Interviewer: The target is a nuclear transport factor 2 family protein from Acidobacteriota.

Target sequence: MIRWPALAACVVLSAAPPAAVPPEAVVQKQVEAYNAHDLNAFAACYAPDIEFRTMAGAVNPEKGLAALKKGYGELFKAYPTLRVKILKRITQGAFVIDQEQAEGMGPKPITVTAIYEVSEGKIVRVWFIEG

Starting nanobody, numbered sequentially: QVQLVESGGGLVQSGDSLRLSCTASGRNFGIVRMGWYRQAPGKRRELVADISLSGTANYADSVKGRFTISRDNTKDTVYLQMNSLKPEDTAVYYCNADDALIGRSYWGKGTQVTVSS

Backbone model:
Amino acid sequence: MIRWPALAACVVLSAAPPAAVPPEAVVQKQVEAYNAHDLNAFAACYAPDIEFRTMAGAVNPEKGLAALKKGYGELFKAYPTLRVKILKRITQGAFVIDQEQAEGMGPKPITVTAIYEVSEGKIVRVWFIEG
Amino acid sequence: QVQLVESGGGLVQSGDSLRLSCTASGRNFGIVRMGWYRQAPGKRRELVADISLSGTANYADSVKGRFTISRDNTKDTVYLQMNSLKPEDTAVYYCNADDALIGRSYWGKGTQVTVSS
Repeated sequence: MIRWPALAACVVLSAAPPAAVPPEAVVQKQVEAYNAHDLNAFAACYAPDIEFRTMAGAVNPEKGLAALKKGYGELFKAYPTLRVKILKRITQGAFVIDQEQAEGMGPKPITVTAIYEVSEGKIVRVWFIEG
Repeated sequence: QVQLVESGGGLVQSGDSLRLSCTASGRNFGIVRMGWYRQAPGKRRELVADISLSGTANYADSVKGRFTISRDNTKDTVYLQMNSLKPEDTAVYYCNADDALIGRSYWGKGTQVTVSS
């Protein structure tokens, strides 16, 4: 009776960090909070030092969760039927790219593309593309 | 792309009034703040007044009681009523707006206000 030693293939898997929230799940959660007009749940998806940028590379100096809550608080108050729909989504690494369509701020929907960077379960940066 | 168009600048005498207006045109996600900055020759650009989407206004101390900001959200237009103008109010006045997207700001090309004594 021949005993064959099991060849343990040592696949060196790099040690994964602790199970991270997928970037897409973080961005989807902020979409749901947006559509509920739940300002605290919306803000909770973002890092404390959140920055919004343009594609030209300009950095706007008004940053952080306080500025985010102030701006979106004004928006939700002014437009109680405002909601956003995701038309197309691409995920790659830490990035989620959403083509968003907003309704409820005027007679026609508004379309914009947002690029979200997610780190440690929070949105740390957003770029907007219009047009 | 949002474009800001100012109007209402000009040459006036000390004590006169002017009304500036600025309209945001183009696609936006909702202009949550509009306001006015000014820059005199050799000085930094300074906030004059701003107003939130819900109507909360803020004023520089130097204009408080003389200037009034208001907005018409149906037209994405902000107004600055400038009363009791002084030579020290002479500057280029720039419209500024933040859309609903945090940190995205737009600037107008400016309108000259000149107050002679």

Designer: Every structure and binding effect discussed here is computed, not measured.

Interviewer: What do p.Leu101Ile and p.Ile102Met do in the nanobody's CDR3?

Designer: They are predicted to be tolerated, with little change, so the starting design stays. Both original side chains only graze the target. Ile101 settles against target Phe52, Gly71 and Tyr72, and Met102 against Thr54 and Phe128, but losses in CDR1 and CDR2 may cancel these gains.

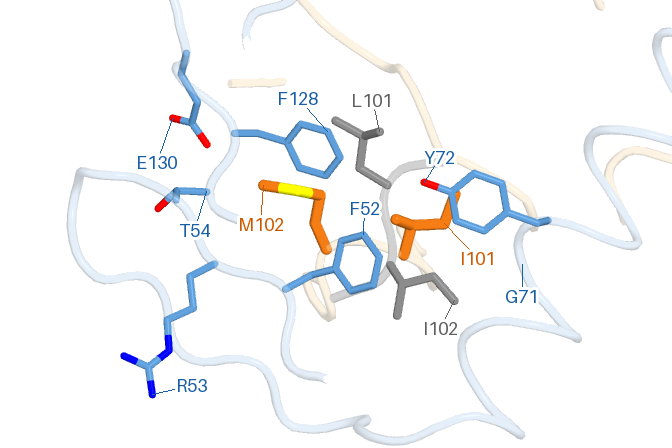
p.Leu101Ile and p.Ile102Met near target Phe52, Tyr72 and Phe128, with old side chains gray, new ones orange and target residues blue. Each close-up shows one of several predicted models, with close polar atoms joined by dashes; some don't hold up in repeat predictions, and the text doesn't count them.

Interviewer: And p.Asn28Ile, p.Phe29Gln, p.Ser54Asp and p.Leu101Val?

Designer: They rank about level and are not kept. Asp54 trades hydrogen bonds to target Glu74 for a salt bridge with Lys77. Gln29 loses target Val112 but gains a backbone hydrogen bond to Tyr79, while Val101 meets target Met105.

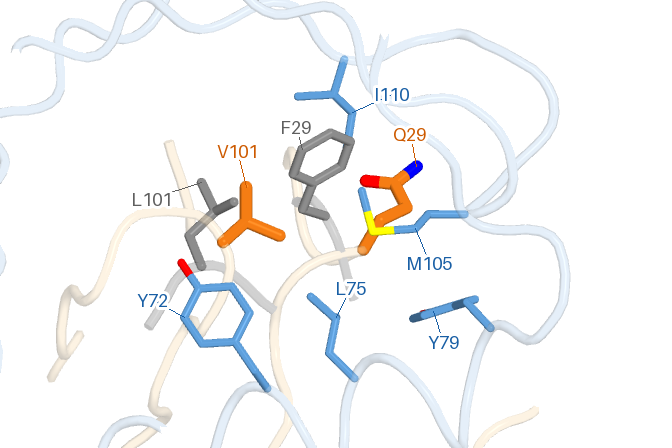
p.Phe29Gln and p.Leu101Val near target Tyr79 and Met105, with the old binder laid onto the new pose.

Interviewer: What about p.Ala100Gly with p.Gly103Gln?

Designer: The pair is predicted to strengthen binding greatly, giving the best design so far. Gln103 keeps the backbone hydrogen bond to target Asn60 and adds a side chain against the rings of Phe52 and Tyr72. Gly100 eases off target Leu75, perhaps letting CDR3 reseat.

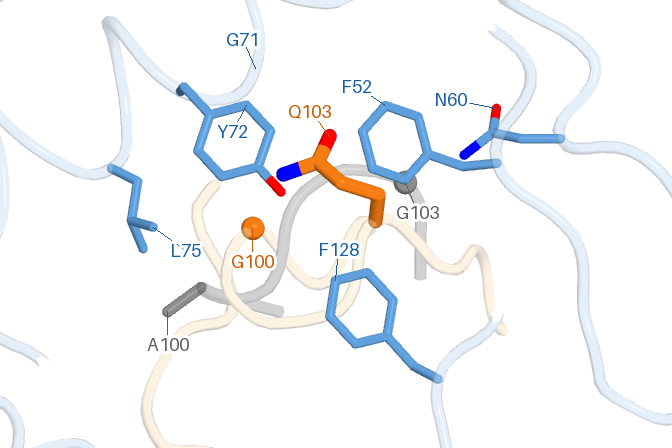
p.Gly103Gln and p.Ala100Gly near target Phe52, Asn60 and Tyr72, with the old binder laid onto the new pose.

Interviewer: From there, p.Arg27Tyr, p.Gly30Trp and p.Arg104Asn?

Designer: They rank far worse, with no reliable binding geometry. Before, Arg27 forms a salt bridge with target Glu130, Gly30's backbone bonds to Tyr79, and Arg104 touches Thr54. Lost charge or crowding by tryptophan could be responsible.

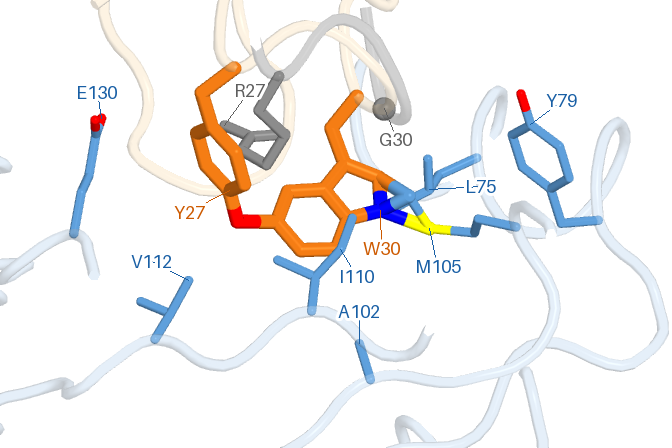
p.Gly30Trp and p.Arg27Tyr near target Tyr79, Ile110 and Glu130.

Interviewer: How about p.Arg27Ala, p.Gly30Tyr, p.Asp99Trp and p.Leu101Phe?

Designer: These are predicted to be severely damaging, and the nanobody's placement is again uncertain. Arg27's charge goes, and three aromatic rings arrive. One replaces Leu101, which by now nestles against target Met105, Ile110 and Val112, so overcrowding is plausible.

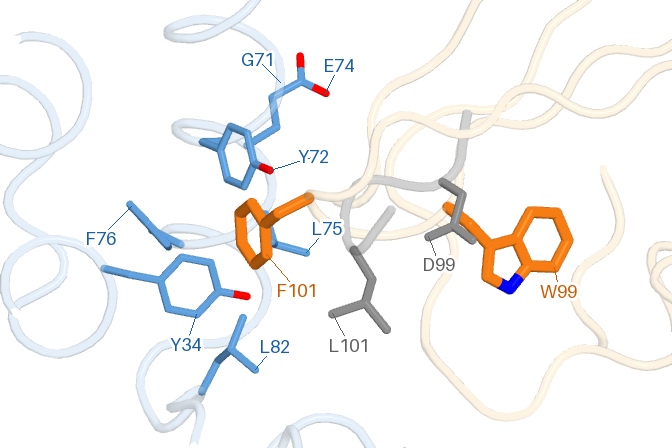
p.Leu101Phe and p.Asp99Trp near target Tyr72 and Leu75, with the variant laid onto the earlier design's pose.

Interviewer: What comes of p.Ser52Thr, p.Leu53Tyr and p.Ser105Asn?

Designer: They are predicted to be advantageous and carry forward. Thr52 sits more firmly against target Glu74 than serine does, Tyr53 covers Ala78 and Tyr79 as leucine does, and Asn105 just reaches target Asn60. A snugger CDR2 may be the reason.

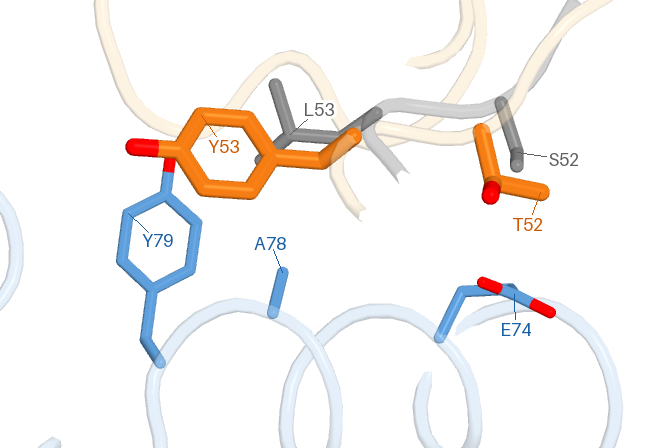
p.Leu53Tyr and p.Ser52Thr beside target Glu74, Ala78 and Tyr79.

Interviewer: Next, p.Phe29Met, p.Gly30Ser, p.Leu101Pro and p.Ile102Trp?

Designer: They rank much worse, and no trustworthy complex emerges. Phe29, Leu101 and Ile102 together cover a hydrophobic stretch that includes target Met105, Ile110, Val112 and Phe128. Proline may distort CDR3, and tryptophan may not fit.

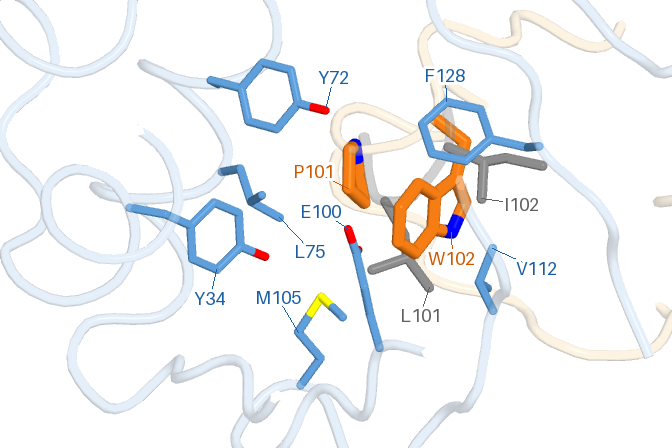
p.Leu101Pro and p.Ile102Trp near target Met105, Val112 and Phe128.

Interviewer: And p.Arg33Lys, p.Tyr53Phe, p.Ser54Asp and p.Leu101Ile?

Designer: The set is predicted to weaken binding. Lys33 gains a salt bridge with target Glu74 but, like arginine, lies near the positive Lys70. Phe53 and Asp54 change little. Ile101 loses target Val112 and Thr52 slips off Glu74, so looser packing may outweigh the new bridge.

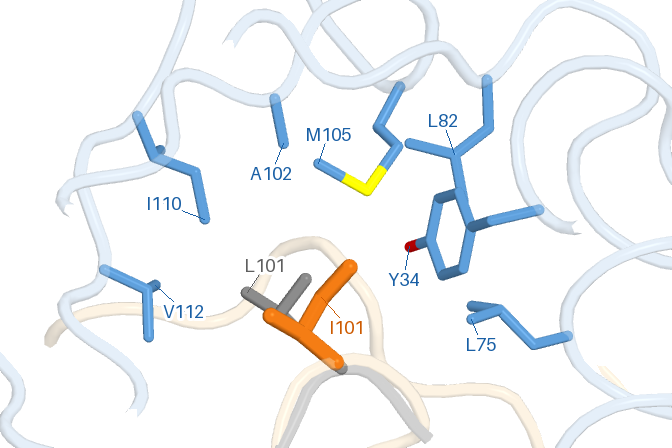
p.Leu101Ile near target Met105, Ile110 and Val112.

Interviewer: What happens with p.Val32Leu and p.Thr52Arg?

Designer: They rank worse. Leu32 touches target Glu74 and Leu75 just as valine does, and Arg52 adds a salt bridge to Glu74. The contacts don't explain the decline.

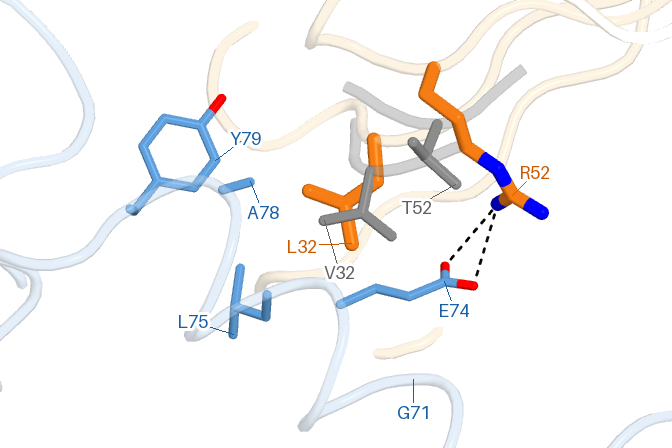
p.Val32Leu and p.Thr52Arg beside target Glu74 and Leu75.

Interviewer: And with p.Arg33Val, p.Leu101Lys and p.Arg104Lys?

Designer: These are predicted to be damaging. Val33 removes a positive charge near target Lys70, and Lys101 and Lys104 pair with target Glu100 and Glu130. However, Lys101 gives up Ile110 and Val112, and Arg27 loses its bridge. Charge is probably a poor replacement for leucine's hydrophobic contact.

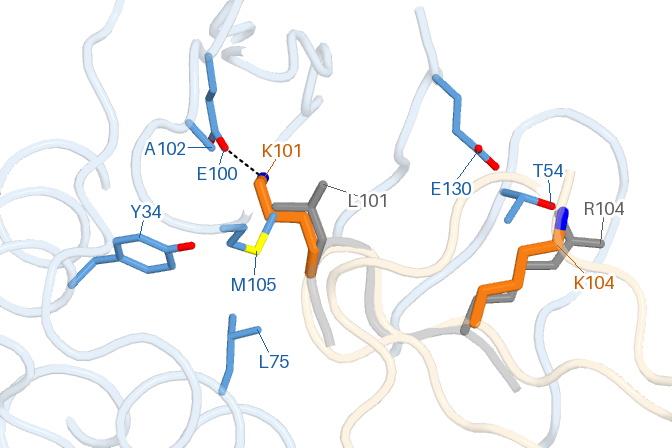
p.Leu101Lys and p.Arg104Lys near target Glu100, Met105 and Glu130.

Interviewer: What of p.Ile31Thr and p.Ser54Arg?

Designer: The pair ranks worse. Thr31 skims target Tyr79, as isoleucine does, while residue 54 shifts from target Lys77 to Ala78. Phe29 loses target Met105 and Gly106, and Thr52 loses Glu74, suggesting a less favorable seating.

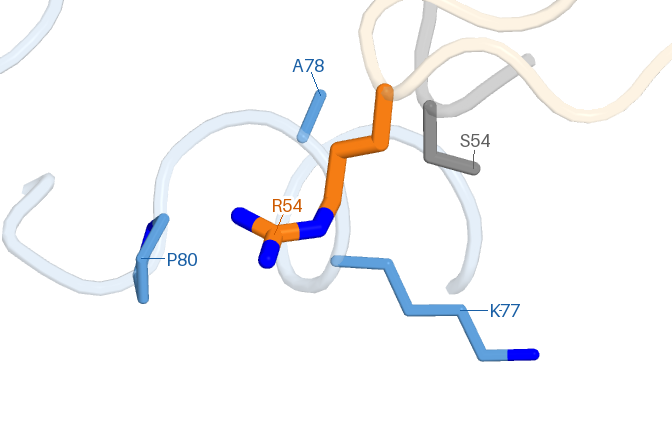
p.Ser54Arg near target Lys77 and Ala78.

Interviewer: How do p.Phe29Tyr and p.Asp98Phe fare?

Designer: They are predicted to strengthen binding, making a new best design so far. Tyr29 holds target Met105 and Gly106 and exchanges Ile110 for Pro107. Where Asp98 has no steady partner, Phe98 lies against target Gly71, whose lack of a side chain may leave room for a ring.

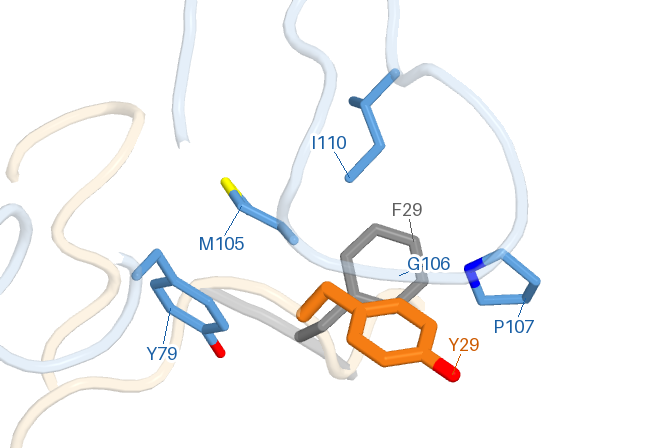
p.Phe29Tyr near target Met105, Gly106 and Pro107.

Interviewer: Then p.Ile31Val, p.Gly100Ala and p.Gln103Ser?

Designer: They rank far worse. Ser103 retains target Phe52 and the backbone bond to Asn60 but loses Gly71 and Tyr72. Ala100 presses against target Gly71 and Leu75, and Val31 drifts off Tyr79. This largely undoes the third round, supporting the value of that pair without separating its members.

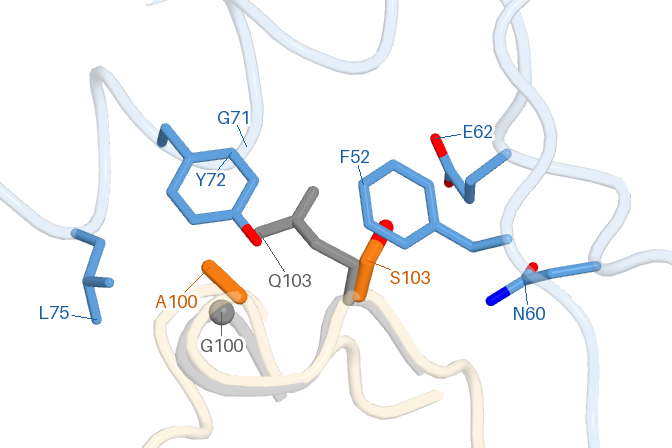
p.Gln103Ser and p.Gly100Ala near target Phe52, Gly71, Tyr72 and Leu75.

Interviewer: What about p.Tyr29Thr, p.Thr52Tyr, p.Ser54Ala and p.Leu101Ala?

Designer: They are predicted to weaken binding sharply. Thr29 and Ala101 keep only target Met105, giving up Gly106, Pro107 and Ile110 between them. Ala54 loses target Lys77, and Tyr52 gains no new partner. The smaller side chains probably leave too much surface uncovered.

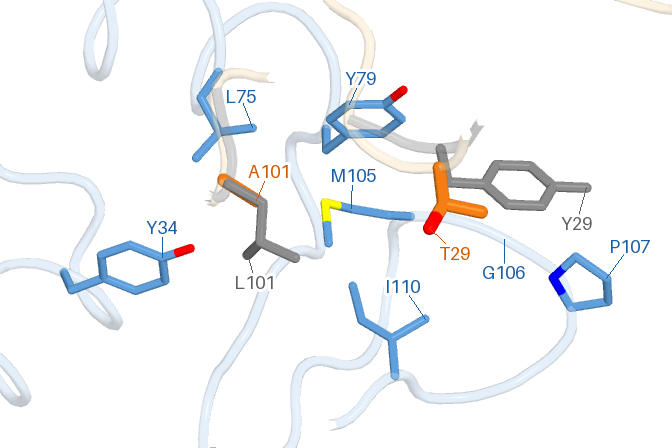
p.Leu101Ala and p.Tyr29Thr near target Met105, Pro107 and Ile110.

Interviewer: And p.Asn28Thr, p.Gly30Ala, p.Ser54Thr and p.Asp99Asn?

Designer: These rank better and are kept. Ala30 trades a backbone bond to target Tyr79 for light contact with Leu75, Tyr79 and Met105. Thr54 stays on target Lys77, and residues 28 and 99 still lack steady partners. Tyr29 leaves its earlier contacts to hydrogen bond with target Glu130, which may contribute.

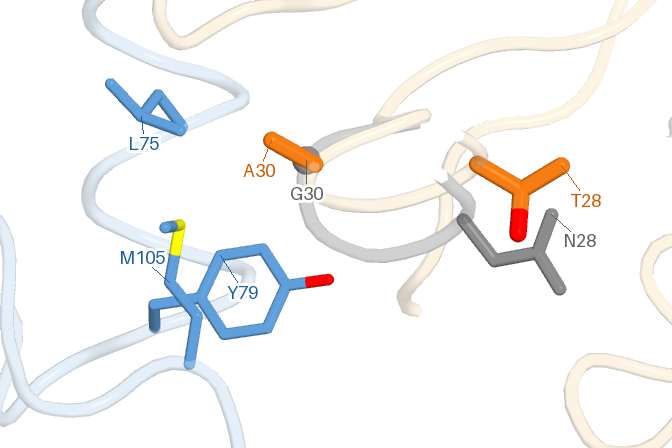
p.Gly30Ala and p.Asn28Thr with target Leu75, Tyr79 and Met105.

Interviewer: What follows from p.Tyr53Leu, p.Phe98Asn and p.Gln103Lys?

Designer: They are predicted to be damaging. Leu53 keeps tyrosine's partners, but Asn98 and Lys103 both lose target Gly71, and Leu101 lets go of Ile110. Thinner coverage of the helix around Gly71 is a possible cause.

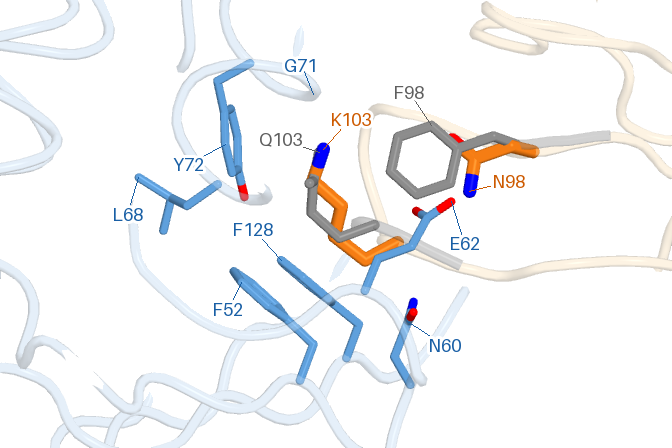
p.Gln103Lys and p.Phe98Asn near target Phe52, Gly71 and Tyr72.

Interviewer: How about p.Tyr29Ser, p.Gln103Leu and p.Asn105Ser?

Designer: They rank worse. Leu103 preserves glutamine's contacts, and Ser105 switches its hydrogen bond from target Asn60 to Glu62. Ser29 gains a backbone bond to target Tyr79 but loses Ile110 and Glu130, while Arg33 loses its bridge to Glu62. Those losses may dominate.

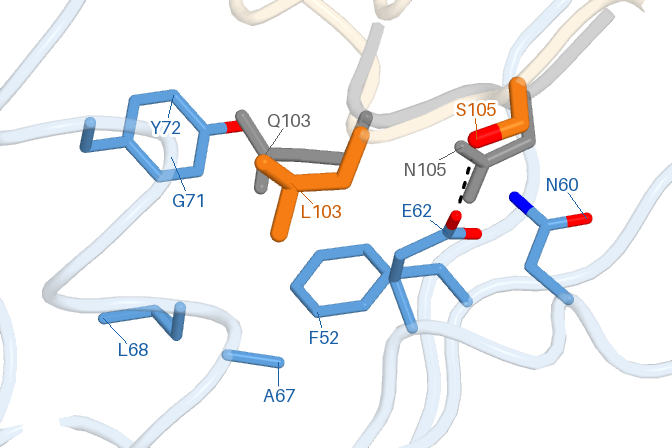
p.Gln103Leu and p.Asn105Ser near target Phe52, Asn60 and Glu62.

Interviewer: And p.Tyr29Gly, p.Ala30Gly, p.Tyr53Leu and p.Tyr106Phe?

Designer: These are predicted to weaken binding. Gly29 loses the hydrogen bond to target Glu130 and only brushes Ile110, Gly30 loses Leu75, and Phe106 drops a faint contact with Glu130. Leu53 again keeps its partners. Two glycines may also make CDR1 too flexible.

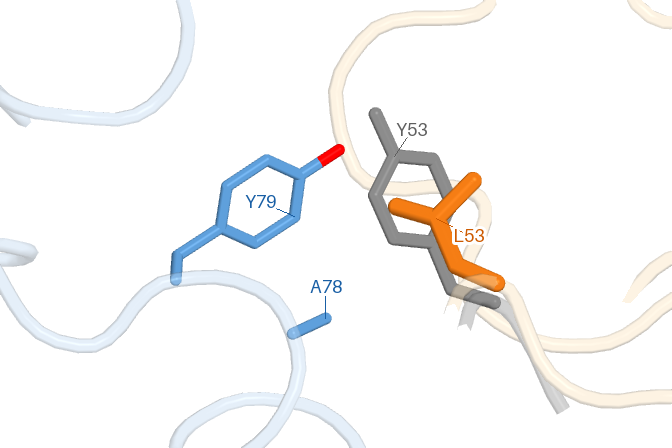
p.Tyr53Leu beside target Ala78 and Tyr79.

Interviewer: Which design comes out best overall?

Designer: The one from round fifteen, which also carries the substitutions from rounds three, six and twelve. It ranks far better than the start, with a confidently predicted interface.

Its sequence: QVQLVESGGGLVQSGDSLRLSCTASGRTYAIVRMGWYRQAPGKRRELVADITYTGTANYADSVKGRFTISRDNTKDTVYLQMNSLKPEDTAVYYCNAFNGLIQRNYWGKGTQVTVSS

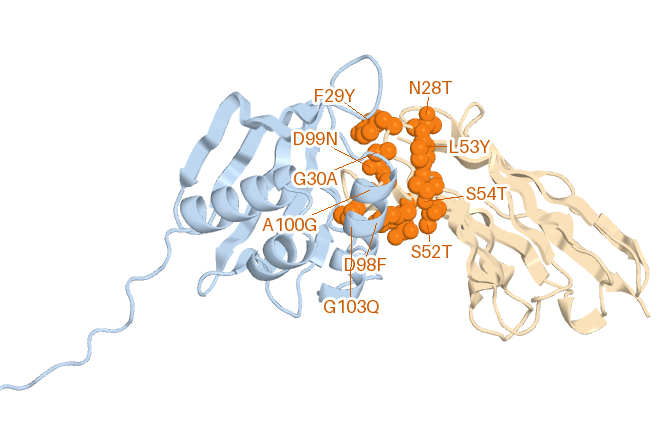
The final complex, with the target pale blue, the binder pale orange and side chains that differ from the start as orange spheres.

Interviewer: So what does this target want from a binder?

Designer: Substitutions come in groups, so individual credit is tentative. In CDR3, the predictions favor Gly100 with Gln103, which reaches target Phe52 and Tyr72 and bonds through its backbone to Asn60. They favor a ring at 98 over target Gly71, and medium aliphatic side chains at 101 and 102 against target Met105, Ile110 and Phe128. Arg104 and Asn105 add polar links to target Glu130 and Asn60.

In CDR1 and CDR2, they favor Tyr29 reaching target Ile110 and Glu130, a small residue at 30, and Arg33 bridging target Glu62 and Glu74. Val32, Thr52, Tyr53 and Thr54 cover the target from Glu74 to Tyr79.

They disfavor combinations that put large rings at 30, put proline, lysine or alanine at 101, or shrink Tyr29, and an extra salt bridge does not appear to repay lost packing.